# Fitting a minibinder to a sigma-24 subunit

How can a small helical protein cover a greasy patch while accommodating the charges around it? The target, an ECF-subfamily sigma-24 subunit of RNA polymerase from Flavobacteriales, poses this problem with a helical site where leucine, isoleucine and phenylalanine lie near arginine, lysine and serine. Every structure and outcome here is computed, and none is measured.

Target sequence: MKISKTLEEKQFDQIYFQYHSSIYRNIRKLIYDEDIALDILQEVFITLWNHRAEKLADTALAGWLFTVSYNKSIDYLRKTIKEEIAESDKIFSIQSNYEESLEFEQQYSLKLELIEEAVENLSPRRKEVFRLCRFEGYTKDEVAQMLKISTDSVSDYLKQANQFIREYIQKEYPTYSSLFVLSCLIKFF

Starting 65-residue binder: PSELAREIISLLQEMQRKASNYEEADRIADRVLDLLEYADEDDLETVKGSAERALDAVERAAAAQ

Folding the sequences together gives this model.
Amino acid sequence: MKISKTLEEKQFDQIYFQYHSSIYRNIRKLIYDEDIALDILQEVFITLWNHRAEKLADTALAGWLFTVSYNKSIDYLRKTIKEEIAESDKIFSIQSNYEESLEFEQQYSLKLELIEEAVENLSPRRKEVFRLCRFEGYTKDEVAQMLKISTDSVSDYLKQANQFIREYIQKEYPTYSSLFVLSCLIKFF
Amino acid sequence: PSELAREIISLLQEMQRKASNYEEADRIADRVLDLLEYADEDDLETVKGSAERALDAVERAAAAQ
């Protein structure tokens, strides 16, 4: 039997690589100590792993991860502030900054949900190629080998997928600004 | 870079310079989206950094109010 990761381990690793930087940056808005911020980041992903049966397939995963990171950061600050002075002004400022950060991270979660929705409506081969290249990070040459097609075919499928995703979002969500649509496409293309 | 990629980058640089004017940035984004319909994978790779910088500038300007 070859040594390989389980499906859950592969899914967890993909989620970690996709989100860990965003979640870390969000934690650092509240937590100045780098070592503490790294500990909190680790706790967030331990929490994901402990809920993996439910959460790895959850379409609201991004929002949940950011909520968990917020709660753990605030819990730390509340414990720390009980041990320090100047608590009222610092707590208020931290809570205001987090609310702004949560709003931005909720919009990030919305963009991911929109892209996933569009991707699920791709034809089977376009969907497969897009996921392998964009979500799983394989090169076009690797995907060509995996699917036994030419590299030019992989490029064609990606172009078709990108065009479909743009058209899907603009058709289903015509009130979103062009800036928002562009942000979605650039993040995931 | 292709001529298309250069045109897209020029628009993105203008968007970045006009980041505090959300309506103008949005008009430029619409023009970029139209041009992206013709972009191949090499064009997309070439313009991605400029797009990220321009979008980030607009987002920061909006947050600063």
């Amino acid at each position: 039997m070859k040594i390989s990761k389980t499906l859950e381990e592969k899914q967890f690793d993909q989620i970690y690589f996709q989100y860990h930087s965003s979640i870390y940056r969000n934690i650092r808005k509240l937590i100045y100590d780098e070592d503490i911020a790294l500990d909190i980041l680790q706790e967030v992903f331990i929490t994901l792993w402990n809920h993996r049966a439910e959460k790895l397939a959850d379409t609201a995963l991004a929002g949940w991860l950011f909520t968990v990171s917020y709660n753990k950061s605030i819990d730390y600050l509340r414990k720390t502030i009980k041990e320090e002075i100047a608590e009222s002004d610092k707590i208020f400022s931290i809570q205001s900054n987090y609310e702004e950060s949560l709003e931005f991270e909720q919009q990030y979660s919305l963009k991911l949900e929109l892209i996933e929705e569009a991707v699920e409506n791709l034809s089977p081969r376009r969907k497969e190629v897009f996921r392998l290249c964009r979500f799983e990070g394989y090169t076009k040459d690797e995907v060509a080998q995996m699917l036994k097609i030419s590299t030019d075919s992989v490029s064609d499928y990606l172009k078709q997928a990108n065009q479909f995703i743009r058209e899907y979002i603009q058709k289903e969500y015509p009130t979103y600004s062009s800036l928002f649509v562009l942000s979605c496409l650039i993040k995931f293309f | 870079p292709s001529e298309l990629a250069r045109e897209i980058i020029s628009l993105l640089q203008e968007m970045q310079r006009k980041a505090s004017n959300y309506e103008e940035a949005d008009r430029i984004a619409d023009r970029v989206l139209d041009l992206l319909e013709y972009a191949d994978e090499d064009d997309l790779e070439t313009v991605k950094g400029s797009a990220e910088r321009a979008l980030d500038a607009v987002e920061r300007a909006a947050a600063a109010q």

Residues numbered above 100 below are the target's, and all lower numbers are the binder's. Each step is built on, and compared with, the reference, meaning the best design so far.

## Step 1

Problem: What does Leu12Ile/Leu36Met do to the starting design?

Solution: Predicted affinity increases, and this becomes the reference. Both leucines only graze Leu182. Ile12, in helix 1, makes no lasting contact, whereas Met36, in helix 2, packs against Leu182 and Ile186. Methionine's longer, flexible chain plausibly reaches this nonpolar surface more easily, although the two substitutions are not tested apart.

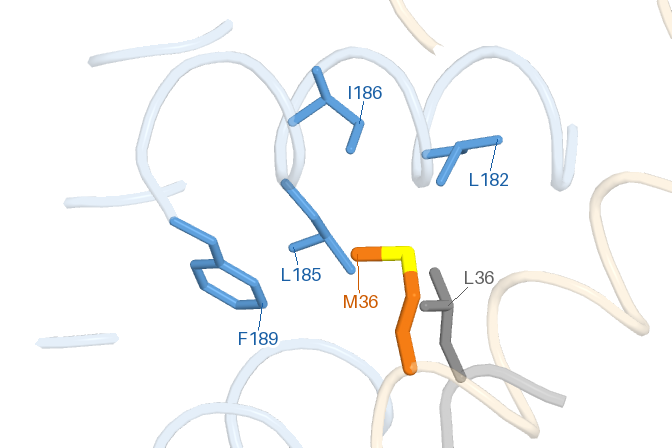
Leu36Met is shown near Leu182 and Ile186, with the old side chain gray, the new one orange and target residues blue. Throughout, dashed lines are the polar contacts of just the one model drawn; the description keeps to bonds found in a majority of the models.

## Step 2

Problem: How does helix 2 respond to Met36Ile/Glu37Phe?

Solution: Predicted affinity decreases sharply. The shorter, branched Ile36 touches Phe189 instead of Leu182 and Ile186. Phe37 lies against Asn162, Gln163 and Arg166, giving up glutamate's salt bridge to Arg166. Lost reach at 36 or a rigid ring among polar residues could be responsible.

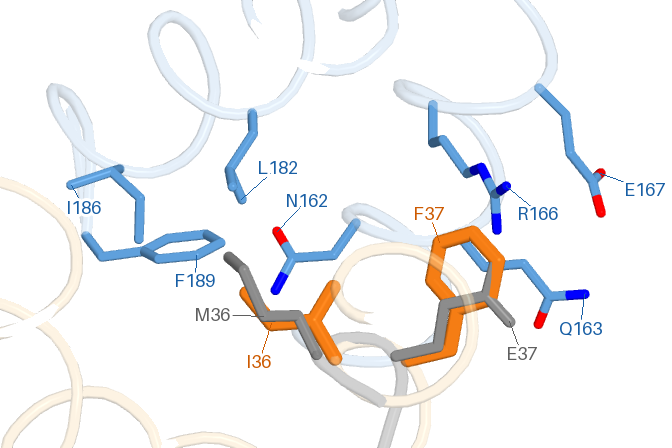
Met36Ile/Glu37Phe is shown with Asn162, Gln163, Arg166, Leu182, Ile186 and Phe189.

## Step 3

Problem: What follows from Leu33Tyr/Glu37Asp, also in helix 2?

Solution: The design comes out far behind in the prediction, and its pose shifts. Leu33 nestles among Arg166, Ser178, Val181, Leu182 and Leu185. Tyr33 loses the first three and reaches Asn162, Ile186 and Phe189, while Asp37 pairs with Arg134 instead of Arg166. Met15 and Ala25 leave Leu179, suggesting that the new contacts come at the expense of the original fit.

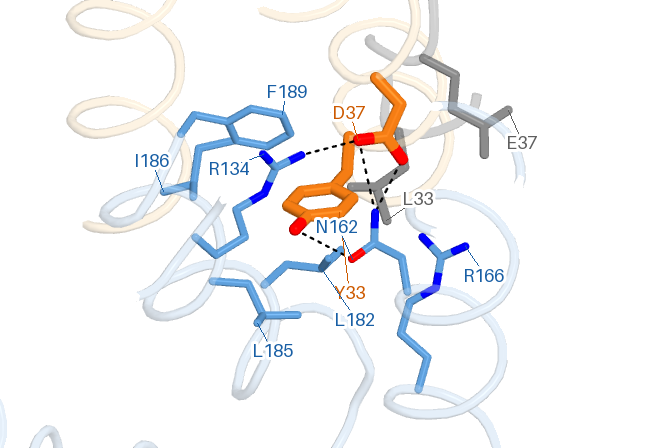
Leu33Tyr/Glu37Asp is shown with Arg134, Asn162, Arg166 and Leu182, the old binder laid onto the new pose.

## Step 4

Problem: What is the effect of Ala25Met/Asp40Ser?

Solution: Predicted affinity decreases. Ala25, in helix 2, rests on Leu179, but the larger methionine finds no stable partner, and Tyr22 also loses Leu179. In the loop, Ser40 gives up aspartate's faint touch on Lys159. A long side chain may fit poorly at 25, though the loop substitution could contribute.

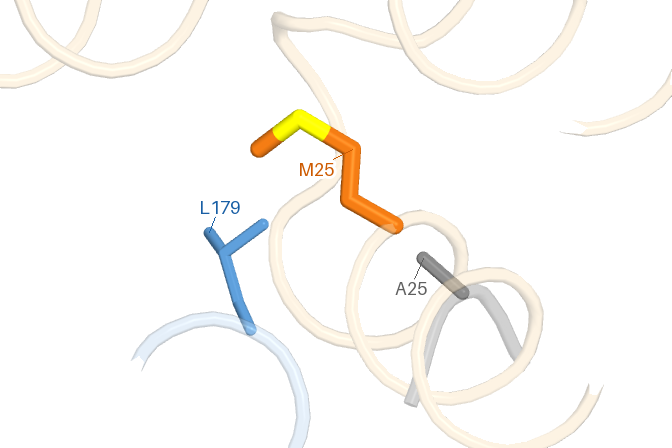
Ala25Met is shown beside Leu179.

## Step 5

Problem: Where does Tyr22Phe/Arg27Glu leave the design?

Solution: Predicted affinity is essentially unchanged, so the reference stays. Phe22, in helix 2, lacks the hydroxyl that hydrogen-bonds to Ser177, yet still packs on Ser177 and Leu179. Position 27 has no steady target contact with either charge. The ring at 22 seems to matter more than its hydroxyl.

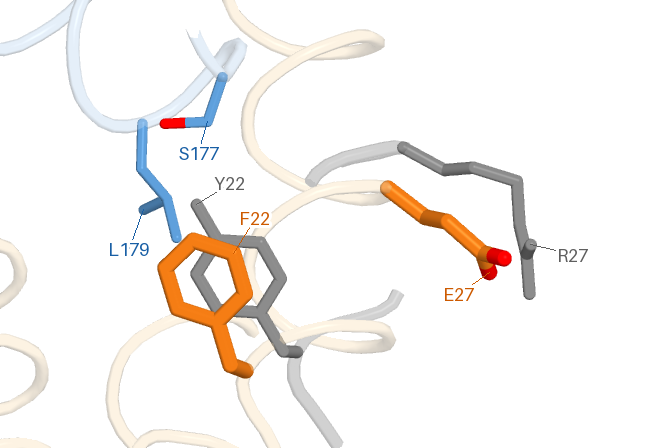
Tyr22Phe/Arg27Glu is shown with Ser177 and Leu179.

## Step 6

Problem: How does helix 3 take Ala51Val/Leu55Met?

Solution: The prediction puts it level with the reference. Val51 adds Leu182 to alanine's contact with Ile186. Met55 keeps Leu179, Leu182 and Ser183 but loses Ile186, as does Met36. Nonpolar packing appears to be redistributed with no net gain.

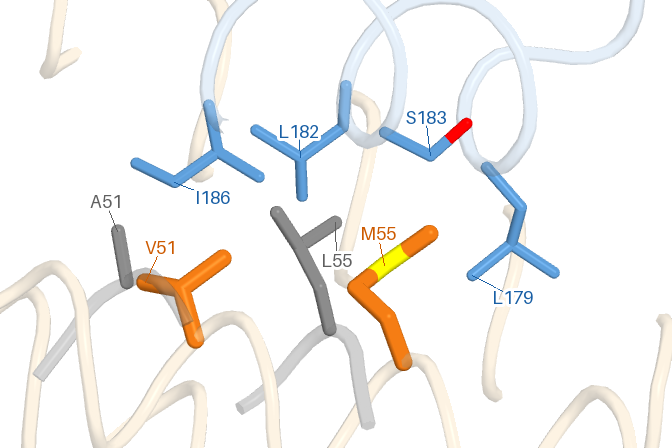
Ala51Val/Leu55Met is shown with Leu179, Leu182, Ser183 and Ile186.

## Step 7

Problem: What happens with Met15Val/Leu33Gln?

Solution: There is a large decrease in predicted affinity. Met15 reaches from helix 1 to Leu179 and Leu182, whereas the shorter valine just brushes Leu179. Gln33 keeps most of leucine's neighbors and hydrogen-bonds to Arg166 and the Ser178 backbone. Those bonds probably cannot repay the cost of placing an amide among hydrocarbons, the lost packing at 15, or both.

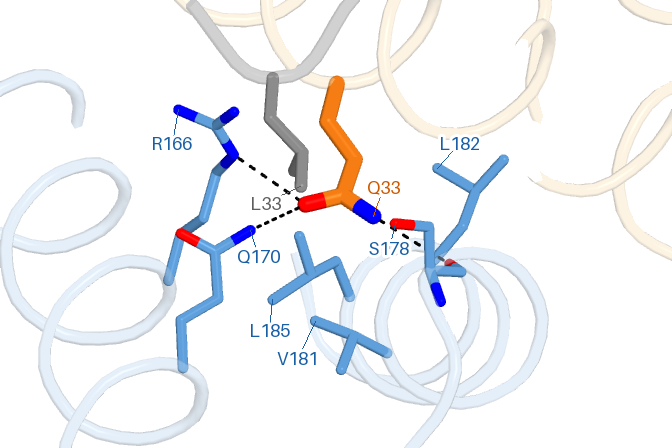
Leu33Gln is shown with Arg166, Ser178, Val181, Leu182 and Leu185.

## Step 8

Problem: How does Glu37Arg/Ala51Leu compare with the reference?

Solution: It comes out behind in the prediction. Arg37 replaces the salt bridge to Arg166 with a close approach of two positive charges, a likely penalty. Leu51 packs on both Leu182 and Ile186, but Met15 loses Leu182 and Met36 loses Ile186, so its bulk may merely displace other packing.

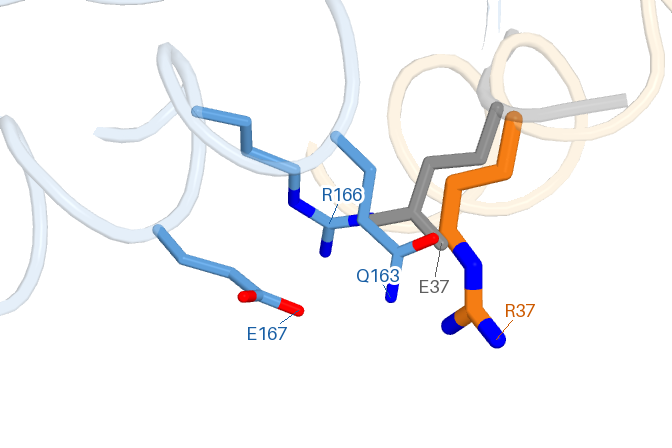
Glu37Arg is shown with Gln163, Arg166 and Glu167.

## Step 9

Problem: What comes of Ala25Val/Glu41Trp?

Solution: Predicted affinity holds about steady. Val25, still compact, keeps the contact with Leu179. In helix 3, Trp41 abandons glutamate's salt bridge to Arg134 and packs on Phe189, while Asp42 pairs with Lys140. These gains may offset the lost bridge and Met15's withdrawal from Leu179 and Leu182.

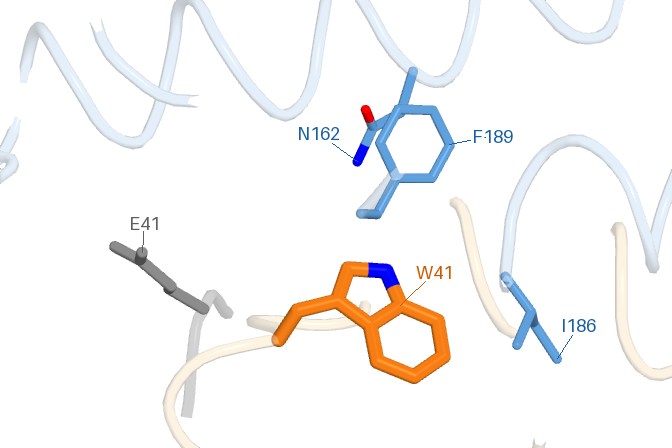
Glu41Trp is shown with Asn162, Ile186 and Phe189, the old binder laid onto the new pose.

## Step 10

Problem: What does Glu37Met/Tyr38Leu do in helix 2?

Solution: This design comes out ahead in the prediction and becomes the reference, keeping Ile12 and Met36. Glu37 pairs with Arg166 but also sits near the like-charged Glu167. Met37 removes both charge interactions and lies along Asn162, Gln163 and Arg166. Where Tyr38 scarcely meets Lys159, Leu38 hydrogen-bonds to it through its backbone.

A flexible, neutral chain may suit this mixed-charge surface better than the charged residues or rigid ring tried at 37, but Leu38 could equally account for the gain.

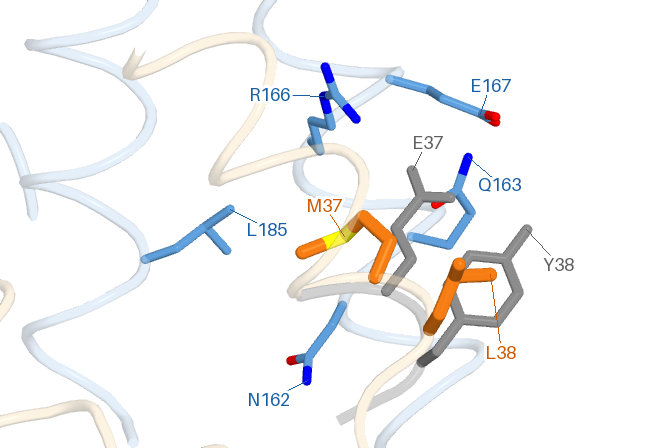
Glu37Met/Tyr38Leu is shown with Asn162, Gln163, Arg166, Glu167 and Leu185.

## Step 11

Problem: How does the new reference respond to Ala29Leu/Val58Ile?

Solution: Predicted affinity decreases steeply. Ala29, in helix 2, sits against Ser178 and Leu179, and leucine retains only Leu179. Ile58, in helix 3, touches Leu179 as valine does. Met15 and Tyr22 both lose that residue, suggesting that added bulk crowds a closely fitted spot.

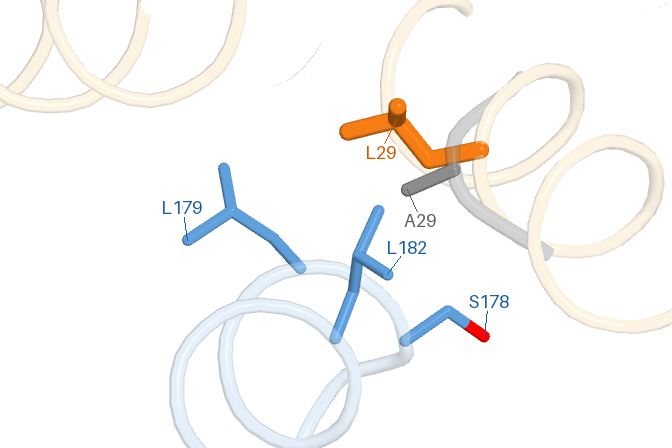
Ala29Leu is shown with Ser178, Leu179 and Leu182.

## Step 12

Problem: What is the result of Ala25Phe/Leu33Tyr?

Solution: The pair falls behind in the prediction. Phe25 only skims Leu179, as alanine does in this reference. Tyr33 hydrogen-bonds to Asn162 and reaches Leu185 and Phe189, but leaves Ser178 and Val181. Tyr22 also loses its hydrogen bond to Ser177 and its packing on Leu179. Either ring may be too large for its position.

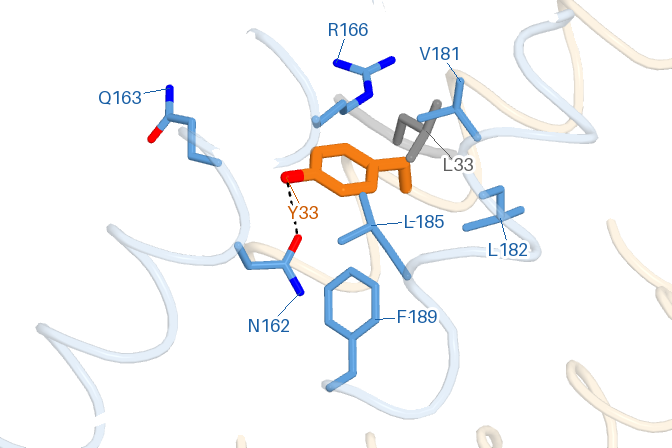
Leu33Tyr is shown with Asn162, Arg166, Val181, Leu182, Leu185 and Phe189.

## Step 13

Problem: What does Glu41Val/Ala51Glu do in helix 3?

Solution: Predicted affinity decreases. Val41 still packs on Lys140 and Leu158, and Glu45 takes over the salt bridge to Arg134. Glu51 loses alanine's contact with Ile186 and gains none. Since step 9 tolerates losing the bridge from 41, a charge facing nonpolar Ile186 is the likelier cause.

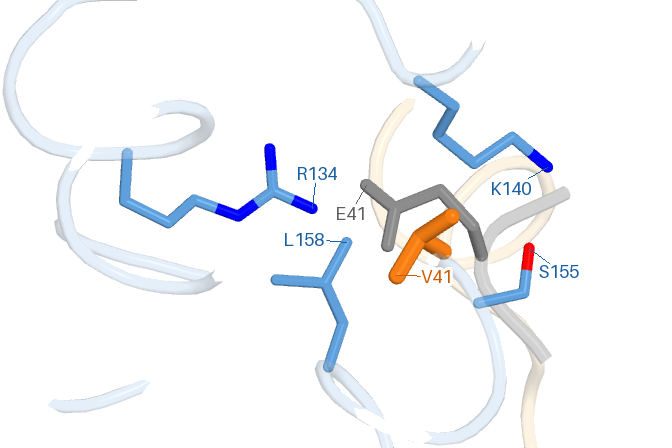
Glu41Val is shown with Arg134, Lys140, Ser155 and Leu158.

## Step 14

Problem: How does Glu41Asp/Lys48Ala fare?

Solution: It roughly ties with the reference in the prediction and is not kept. The shorter Asp41 still pairs with Arg134 but no longer touches Leu158. Ala48, also in helix 3, keeps Phe189 packing while losing lysine's contact with Ile186 and its hydrogen bond to the Phe189 backbone. A new salt bridge from Glu52 to Lys187 may compensate.

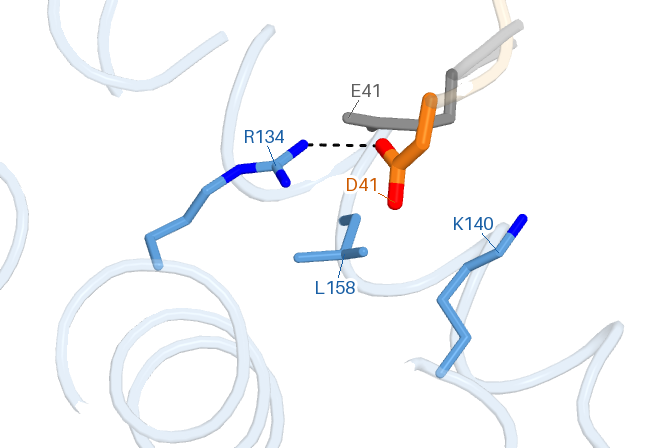
Glu41Asp is shown with Arg134, Lys140 and Leu158.

## Step 15

Problem: What happens when the substitutions are Leu33Tyr/Asp40Trp?

Solution: A decrease in affinity is predicted. Tyr33 hydrogen-bonds to the Asn162 backbone and again trades Ser178 and Val181 for Leu185 and Phe189. Met15 and Met36 both lose Leu182, and Trp40 makes no lasting contact from the loop. Tyr33 has now accompanied a decrease with three different partners, which points to a poor fit without isolating it.

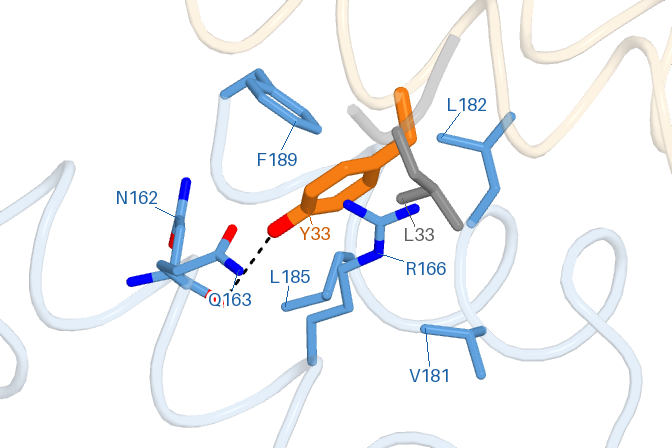
Leu33Tyr is shown among Asn162, Arg166, Val181, Leu182, Leu185 and Phe189.

## Step 16

Problem: What does Ala25Arg/Val32His do in helix 2?

Solution: It finishes far behind in the prediction. Arg25 packs on Leu179 and His32 keeps valine's contact with Leu182, but Met15 loses both leucines. Step 9 tolerates that same loss, so the contacts alone do not explain the drop. Placing bulky polar groups against hydrocarbon is a plausible cost.

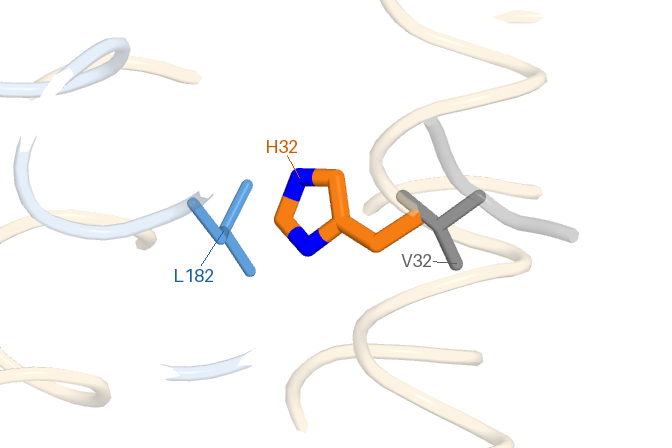
Val32His is shown beside Leu182.

## Step 17

Problem: What is the effect of Thr46Tyr/Leu55Val in helix 3?

Solution: Predicted affinity hardly moves, and the reference stays. Neither residue at 46 engages the target steadily. Val55 retains leucine's contacts with Leu179, Leu182 and Ser183. Together with step 6, this suggests that 55 accepts nonpolar side chains of several sizes.

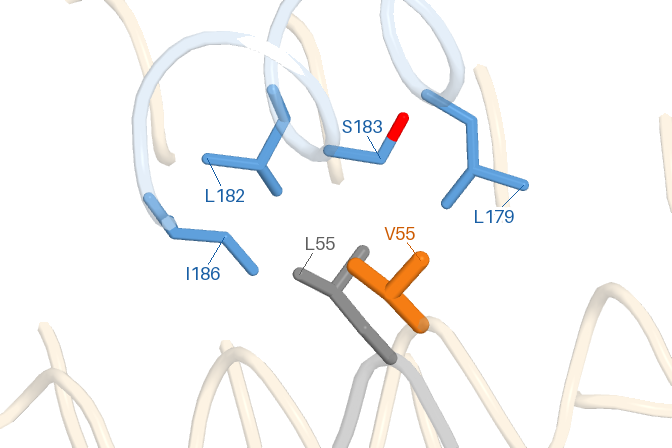
Leu55Val is shown with Leu179, Leu182, Ser183 and Ile186.

## What the target wants from a binder

The best design is that of step 10. It carries Leu12Ile/Leu36Met/Glu37Met/Tyr38Leu and comes out ahead of the start in the prediction, with a confidently modelled interface.

Final sequence: PSELAREIISLIQEMQRKASNYEEADRIADRVLDLMMLADEDDLETVKGSAERALDAVERAAAAQ

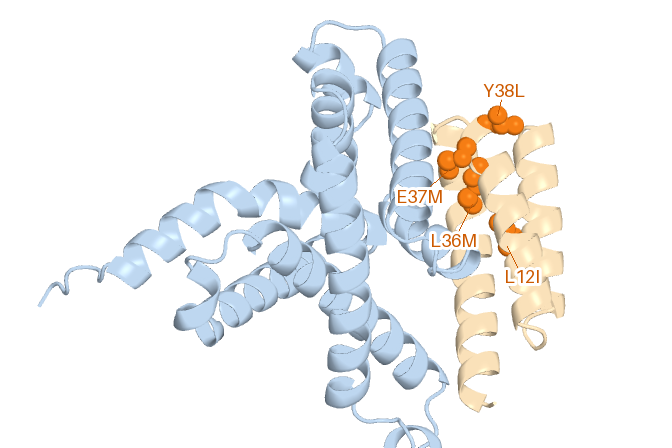
The whole final complex is shown with the target pale blue, the binder pale orange and the side chains that differ from the start as orange spheres.

The predictions favor closely fitted nonpolar side chains over the target's Leu179, Leu182 and Ile186. Met15, Val32, Leu33 and Met36 surround Leu182, while an aromatic ring at 22 and Val58 cover Leu179. Small residues suit 25, 29 and 51, with valine tolerated at 25 and 51. Position 55 accepts leucine, methionine or valine.

At the polar edge, the predictions favor Met37 together with Leu38. Asp26 hydrogen-bonds to the backbone of Ser178 and Leu179, Asp30 and Asp34 pair with Arg166, and Asp42 pairs with Lys140, though none of these aspartates is varied. Glu41's bridge to Arg134 appears replaceable.

Because substitutions come in pairs, the warnings remain inferences. The predictions disfavor added bulk at 25 and 29, tyrosine or glutamine at 33, polar groups at 32 and 51, shorter branched residues at 15 and 36, and a positive charge at 37 beside Arg166.